Side-chain changes in a minibinder against a cupin domain

This site on an (S)-ureidoglycine aminohydrolase cupin domain-containing protein from Gammaproteobacteria mixes acidic and basic side chains with tryptophans, prolines and exposed backbone. A binder must cover the nonpolar patches while giving polar groups partners to replace the water they lose. All structures and binding outcomes here are computed, not measured.

Target sequence: MPVTIDKVVAFSHHPLAPTASEPPPERRFEGTPKQGTANYFTDSTRQLDAGFWESEPGKWHAVSERNEFCYILEGHVRIADEQGNSKDFRKGDAFMIPYGFKGTWQILEFTKKYYVIFVPESR

Starting binder, 89 residues: MSLIFVEDLTDEDFDKVAEEFIKEHPKSNVKDKKDVKDYLRLAKQMYASGEGQNVSAFVKQNGWPITEDDQVEILKIAEKVLKRRKRRQ

In silico complex, binder last:
Amino acid sequence: MPVTIDKVVAFSHHPLAPTASEPPPERRFEGTPKQGTANYFTDSTRQLDAGFWESEPGKWHAVSERNEFCYILEGHVRIADEQGNSKDFRKGDAFMIPYGFKGTWQILEFTKKYYVIFVPESR
Amino acid sequence: MSLIFVEDLTDEDFDKVAEEFIKEHPKSNVKDKKDVKDYLRLAKQMYASGEGQNVSAFVKQNGWPITEDDQVEILKIAEKVLKRRKRRQ
Repeated sequence: MPVTIDKVVAFSHHPLAPTASEPPPERRFEGTPKQGTANYFTDSTRQLDAGFWESEPGKWHAVSERNEFCYILEGHVRIADEQGNSKDFRKGDAFMIPYGFKGTWQILEFTKKYYVIFVPESR
Repeated sequence: MSLIFVEDLTDEDFDKVAEEFIKEHPKSNVKDKKDVKDYLRLAKQMYASGEGQNVSAFVKQNGWPITEDDQVEILKIAEKVLKRRKRRQ
């Protein structure tokens, strides 16, 4: 069966209501940010997910068990490594969090992003 | 229940958990080890990234064949498997 236009997913045409969450208590450094995720696409292998994410200001520790592409639609994100070196990202910025990265996410202003996440299968 | 332990799970742990779950839960609709292993991989990466409290919602939203009851039992087995491995080390 060919894959036709009805299988092409447009995030904006039929917006999903984000599912609410917050970082686990043991990972939080600052705030209890309300976060939302709307996952629009998962491939047949369950290794690739793509969607929308948003968060209130806050700061938490993250260990990346995935490769994640992020495109910032709105807001201000600071990503820092365990040595304290950081990069800031704002509306229009794109970045990759590679597998194995350990550090912190800090949301400095209410932030919205698109993501594509690839989870490697067993090594 | 705290899911911090999932960070320590290995692919070998996933395989053991999947084997034990399928054997111990013959009434579950989950018959494929891959479904259990995929769930554990999802839980691990979501928890590690700071999204772990929303794993069940993600599974439901994306139509995975693993019920909330299955998820609870899988995680109980995962914790036991991890504890057994750590006692041997």

The binder meets the target mainly through helix 3, helix 4 and the loop between them. Each variant is made from the best design so far, and its mutations are carried forward only where stated. Residues belong to the binder unless marked as the target's.

(1) H25F changes a loop residue with no stable target contact, and A48G removes a methyl group that rests against target V63. Predicted binding versus the starting design: stronger. G48 keeps the backbone hydrogen bond with target V63, and N54 gains one to the backbone of target A20. Glycine may allow a closer approach, although H25F could also contribute. Both mutations are carried forward.

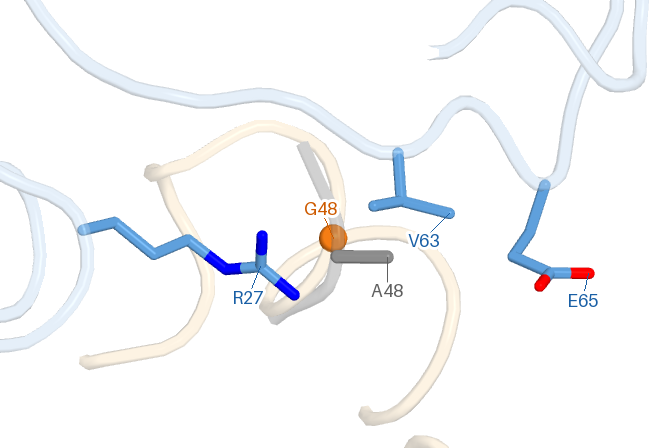
A48G beside target R27, V63 and E65, with the old side chain gray, the new residue orange and target residues blue. Dashes in these pictures mark polar contacts in a single prediction; the text goes by what most predictions agree on, which may be fewer bonds.

(2) M46K puts a charge at a position without lasting target contact, and Q53H replaces a glutamine lying against target P24. Predicted binding resembles that of the best design so far. H53 meets target T37, and K46 sits near the like charge of target R66. New hydrogen bonds to target S21 and T42 may offset that repulsion and a lost bond to target E26.

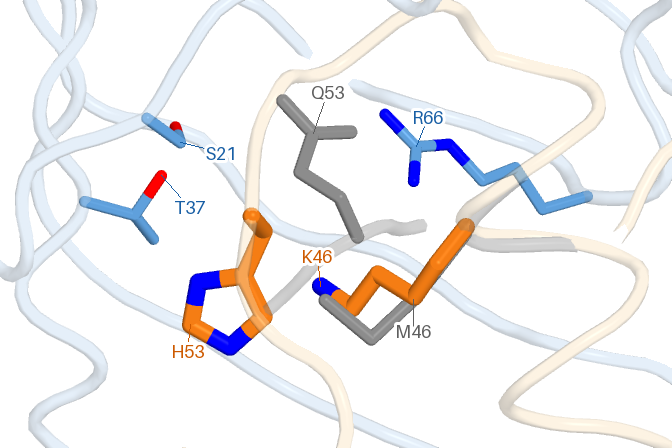
Q53H and M46K near target S21, T37 and R66, with the old binder laid onto the new pose.

(3) The binder is altered by D11S, R41P and A57L, at residues touching target S122, V119 and T19, respectively. Its predicted grip is thereby greatly loosened. L57 keeps its contact, but S11 loses a hydrogen bond to target S122 and P41 leaves target V119. Proline lacks a backbone NH and may also distort helix 3.

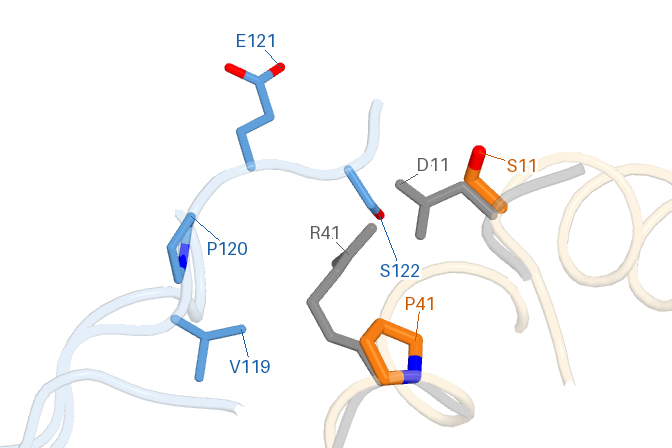
D11S and R41P beside target V119, P120, E121 and S122.

(4) N54 bonds to the backbone of target A20 and touches target S21, while W64 lies against target R46. Once N54H and W64M are made, the binder is expected to grip far more loosely than the best design so far. It cannot be placed reliably, so its new contacts are unknown. Aromatic rings pair well with arginine, making the lost tryptophan one possible cause.

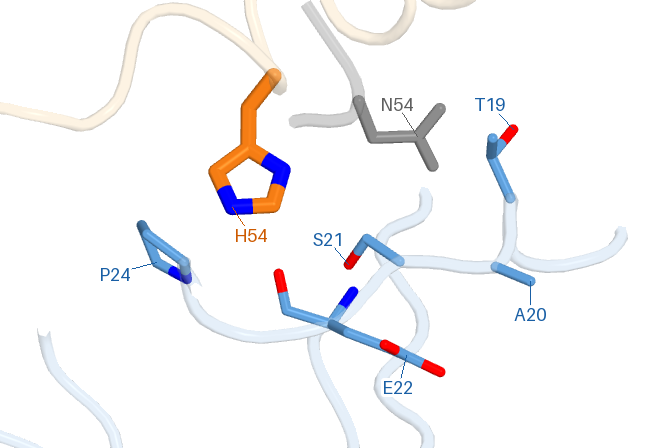
N54H near target T19, A20 and S21.

(5) D38E lengthens an acid that forms a salt bridge with target R46, and W64Q removes the ring beside that arginine. Predicted binding versus the best design so far: much weaker. No dependable complex emerges. Both mutations may disturb the fit around target R46, even though the negative charge is preserved.

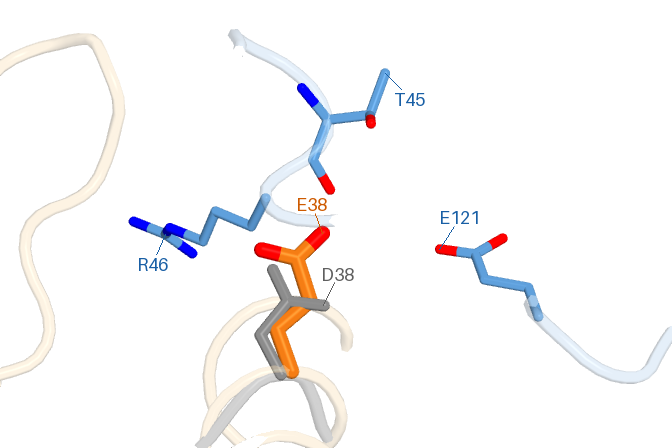
D38E near target T45, R46 and E121, with the variant laid onto the earlier pose.

(6) E51D shortens the acid paired with target R66, and Q61W enlarges a residue that only grazes the target around T19 and N39. Predicted binding trails that of the best design so far. D51 keeps the salt bridge and W61 meets target N39 and Y40. Hydrogen bonds form elsewhere, but N54 loses its bond to target A20. The shorter acid may strain the loop, though the contacts give no clear explanation.

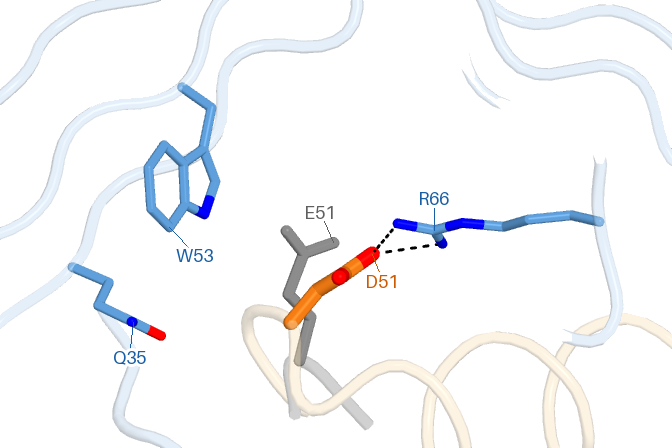
E51D beside target Q35, W53 and R66.

(7) The binder is altered by E7L, which removes a salt bridge with target R27, and M46K, at a position with no regular partner. Its predicted grip is thereby tightened. L7 only brushes target R27, and K46 makes no stable contact. Elsewhere, E51 settles against target W60, G52 bonds to target S21 and N62 to target T42, while contacts with target E26 and A20 are shed. The benefit may come indirectly, from a shift in seating. Both mutations are carried forward.

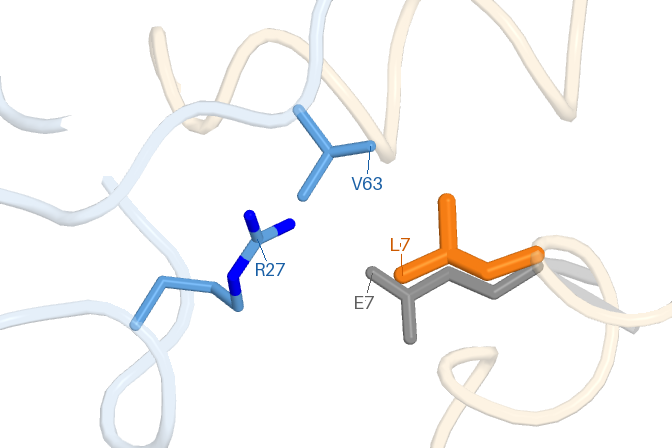
E7L near target R27 and V63.

(8) R41 contacts target V119 and E121, K44 rests on target E65, and the backbone of S49 bonds to target W60. Once R41K, K44E and S49H are made, the modelled grip is far looser than that of the best design so far. H49 adds packing against target R66 and W105, and E44 pairs with target R123. However, E44 faces the like charge of target E65, K41 leaves target V119, and E51 leaves target W60. These costs plausibly outweigh the gains.

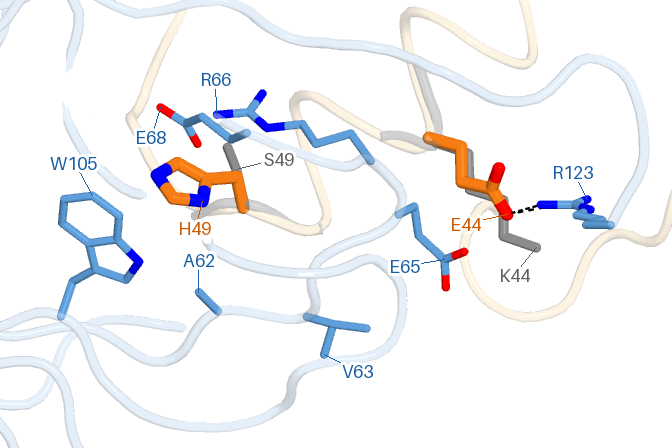
S49H and K44E among target E65, R66, W105 and R123.

(9) Q45R replaces a glutamine that lies against target E65 and V119 and hydrogen-bonds to target R66; W64F shrinks the ring on target R46. Predicted binding versus the best design so far: much weaker. The binder's placement is uncertain. Arginine cannot accept a hydrogen bond as glutamine does and may repel target R66, though the smaller ring could also matter.

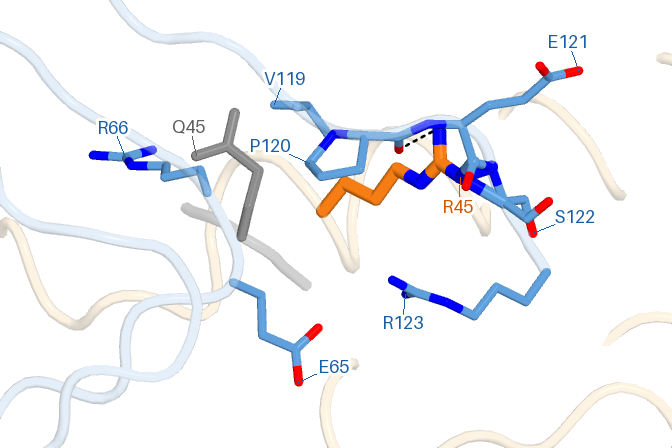
Q45R beside target E65, R66 and V119.

(10) K44I removes the amine beside target E65. E51K reverses a charge that pairs with target R66 and K113, next to target W53, W60 and E68. Predicted binding falls far behind that of the best design so far, with no trustworthy arrangement of the complex. Lysine probably suits the two basic neighbours poorly, despite the nearby acid.

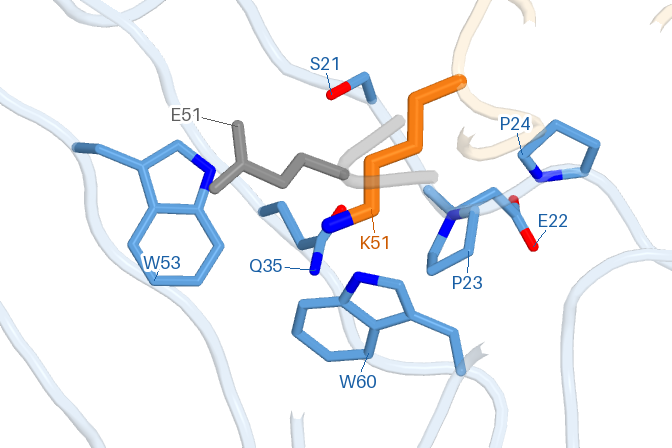
E51K near target Q35, W53 and W60, with the variant laid onto the earlier pose.

(11) The binder is altered by Y47H, where tyrosine packs against target P24 and R27 and bonds to target E26 and R27, and by F58Q, where phenylalanine covers target N39 and D49. Its predicted grip is thereby loosened. Q58 stays on target N39 and bonds to target D49, but H47 only skims target E26 and R27. Histidine seems too short to replace tyrosine's ring and hydroxyl.

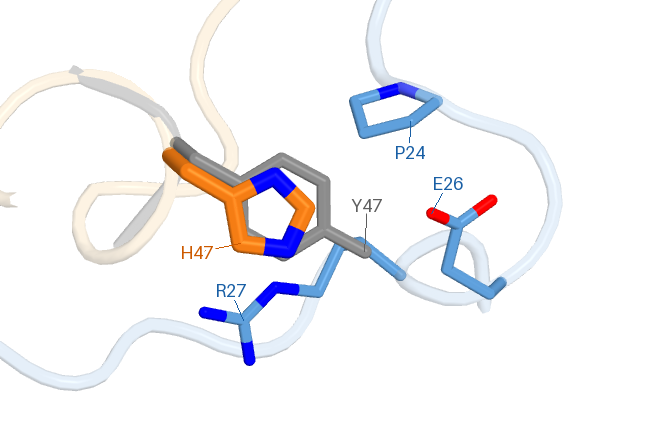
Y47H beside target P24, E26 and R27.

(12) K34 sits near the like charge of target R46, and E51 reaches target W53, W60, R66 and K113. Once K34R and E51D are made, the binder is expected to hold more loosely than the best design so far. R34 scarcely reaches target T45, and D51 loses target W60 and K113. Together with variant 6, this suggests that glutamate's length matters, although neither isolates it.

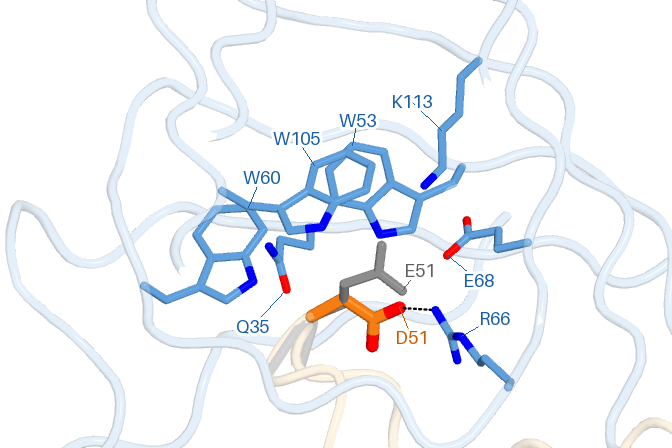
E51D among target W53, W60, R66 and K113.

(13) Q45R, G48Y and Q61K replace residues hydrogen-bonded to target R66, to target R27 and V63, and to target T19, respectively. Predicted binding versus the best design so far: much weaker. No reliable contacts can be assigned. Tyrosine may crowd the backbone pairing with target V63, and R45 may again repel target R66.

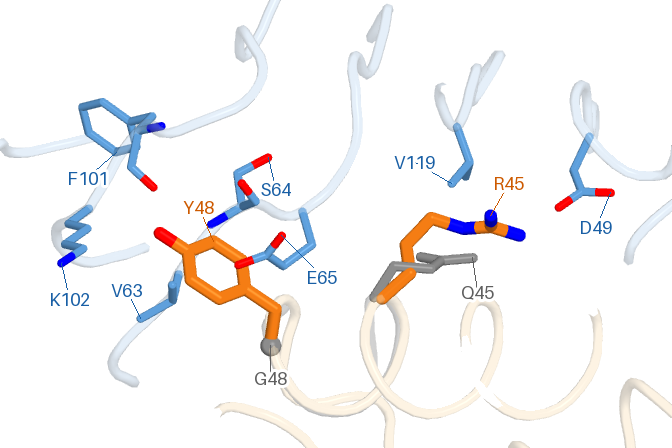
G48Y and Q45R near target V63, E65 and V119, with the variant laid onto the earlier pose.

(14) R41Y and K44F put rings in place of basic residues touching target V119, E121 and E65, while N62D charges a residue bonded to target T42. Predicted binding lags far behind that of the best design so far, and the binding geometry is unresolved. Losing positive charge beside the target's glutamates is one plausible cause.

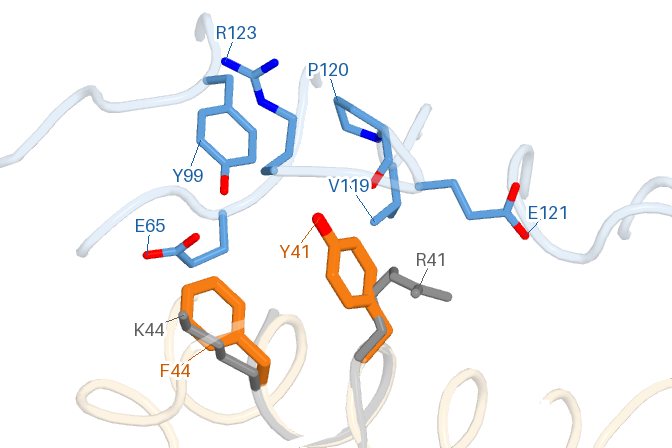
R41Y and K44F near target E65, V119 and E121, with the variant laid onto the earlier pose.

(15) The binder is altered by Q53H, V55I and V59L; Q53 lightly touches target S21, T37 and W53, and neither valine has a stable target contact. Its predicted grip is thereby tightened. H53 makes a backbone hydrogen bond to target S21, and N54 meets target T19. I55 and L59 remain off the interface but may improve packing around helix 4. Their share cannot be separated from that of H53, and all three are carried forward.

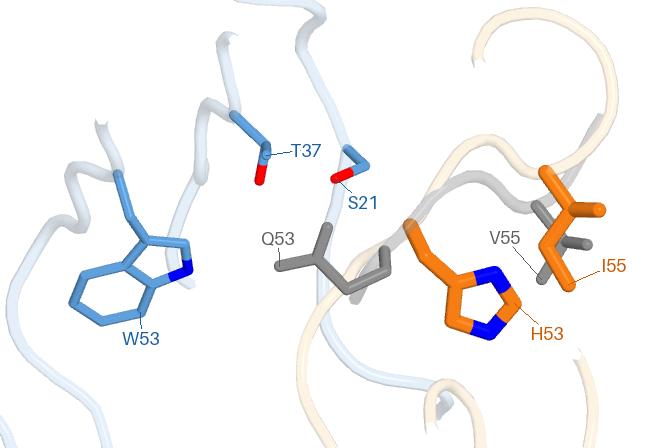
Q53H and V55I with target S21, T37 and W53.

(16) R41 lies along target V119 and E121, and the backbone of G52 bonds to target S21 and Q35. Once R41S and G52Y are made, the modelled grip is far looser than that of the best design so far. S41 hardly reaches target V119, Y52 loses the glycine's bonds, and E51 leaves target W53 and W60. Serine is probably too short, and the loop may need a shape that glycine permits.

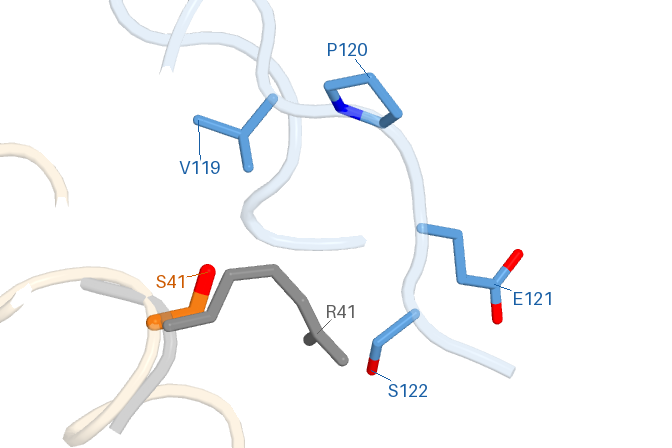
R41S beside target V119, P120, E121 and S122.

(17) L3I changes a residue off the interface, while D11Y and H53F replace residues bonded to target R123 and S21, respectively. Predicted binding versus the best design so far: about equivalent. Y11 bonds to the backbone of target P120 and rests on target E121 and S122, possibly an even trade. F53 keeps the backbone bond to target S21, which apparently does not require histidine.

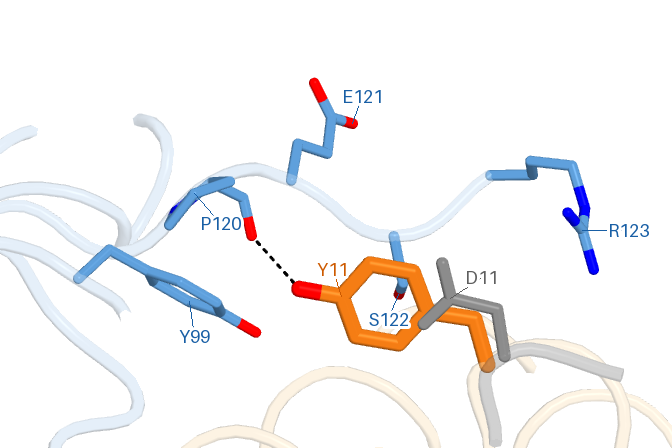
D11Y near target P120, E121, S122 and R123.

(18) K46Q removes a positive charge now near target R66, Q61L removes an amide bonded to the backbone of target N39, and P65N replaces a proline grazing target R46. Predicted binding trails that of the best design so far. Q46 and N65 make no lasting contacts, L61 only brushes target T19, and H53 loses its bond to target S21. The lost hydrogen bonds may outweigh any relief of repulsion.

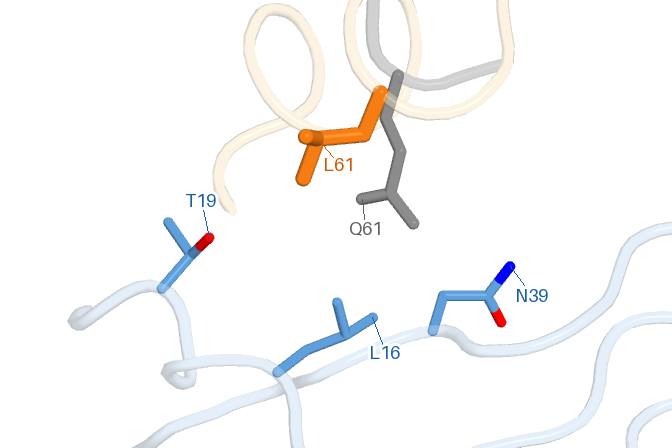
Q61L beside target L16, T19 and N39.

The best design overall is variant 15, which carries E7L, H25F, M46K, A48G, Q53H, V55I and V59L. Its interface is confidently modelled, and its predicted binding is far stronger than that of the starting design.

Final sequence: MSLIFVLDLTDEDFDKVAEEFIKEFPKSNVKDKKDVKDYLRLAKQKYGSGEGHNISAFLKQNGWPITEDDQVEILKIAEKVLKRRKRRQ

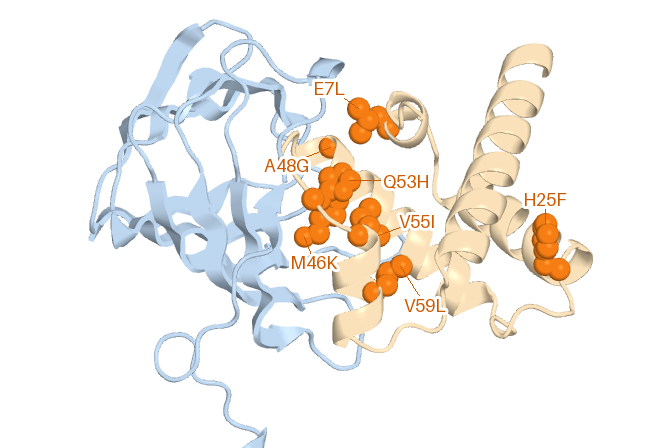
The final complex, with the target pale blue, the binder pale orange and side chains that differ from the start as orange spheres.

For this target, the predictions favor matched charges around a close backbone fit, although each positional preference is inferred from mutations made in combination. On helix 3, they favor D35 and D38 beside target R46, with the large ring of W64 joining from a loop. They also favor arginine at 41 along target V119 and E121, lysine at 44 against target E65, neutral glutamine at 45 beside target R66, and tyrosine at 47 across target P24, E26 and R27. Glycines suit 48 and 52, where the backbone makes the bonds, and glutamate at 51 has the reach to join target R66 and K113 beside the tryptophans. On helix 4, phenylalanine suits 58, and amides at 61 and 62 bond to target N39 and T42. Positions 11 and 53 appear more tolerant. The predictions argue against bulky rings at 48 or 52, proline within helix 3, a shorter or reversed charge at 51, arginine at 45, and replacing R41, K44 or W64.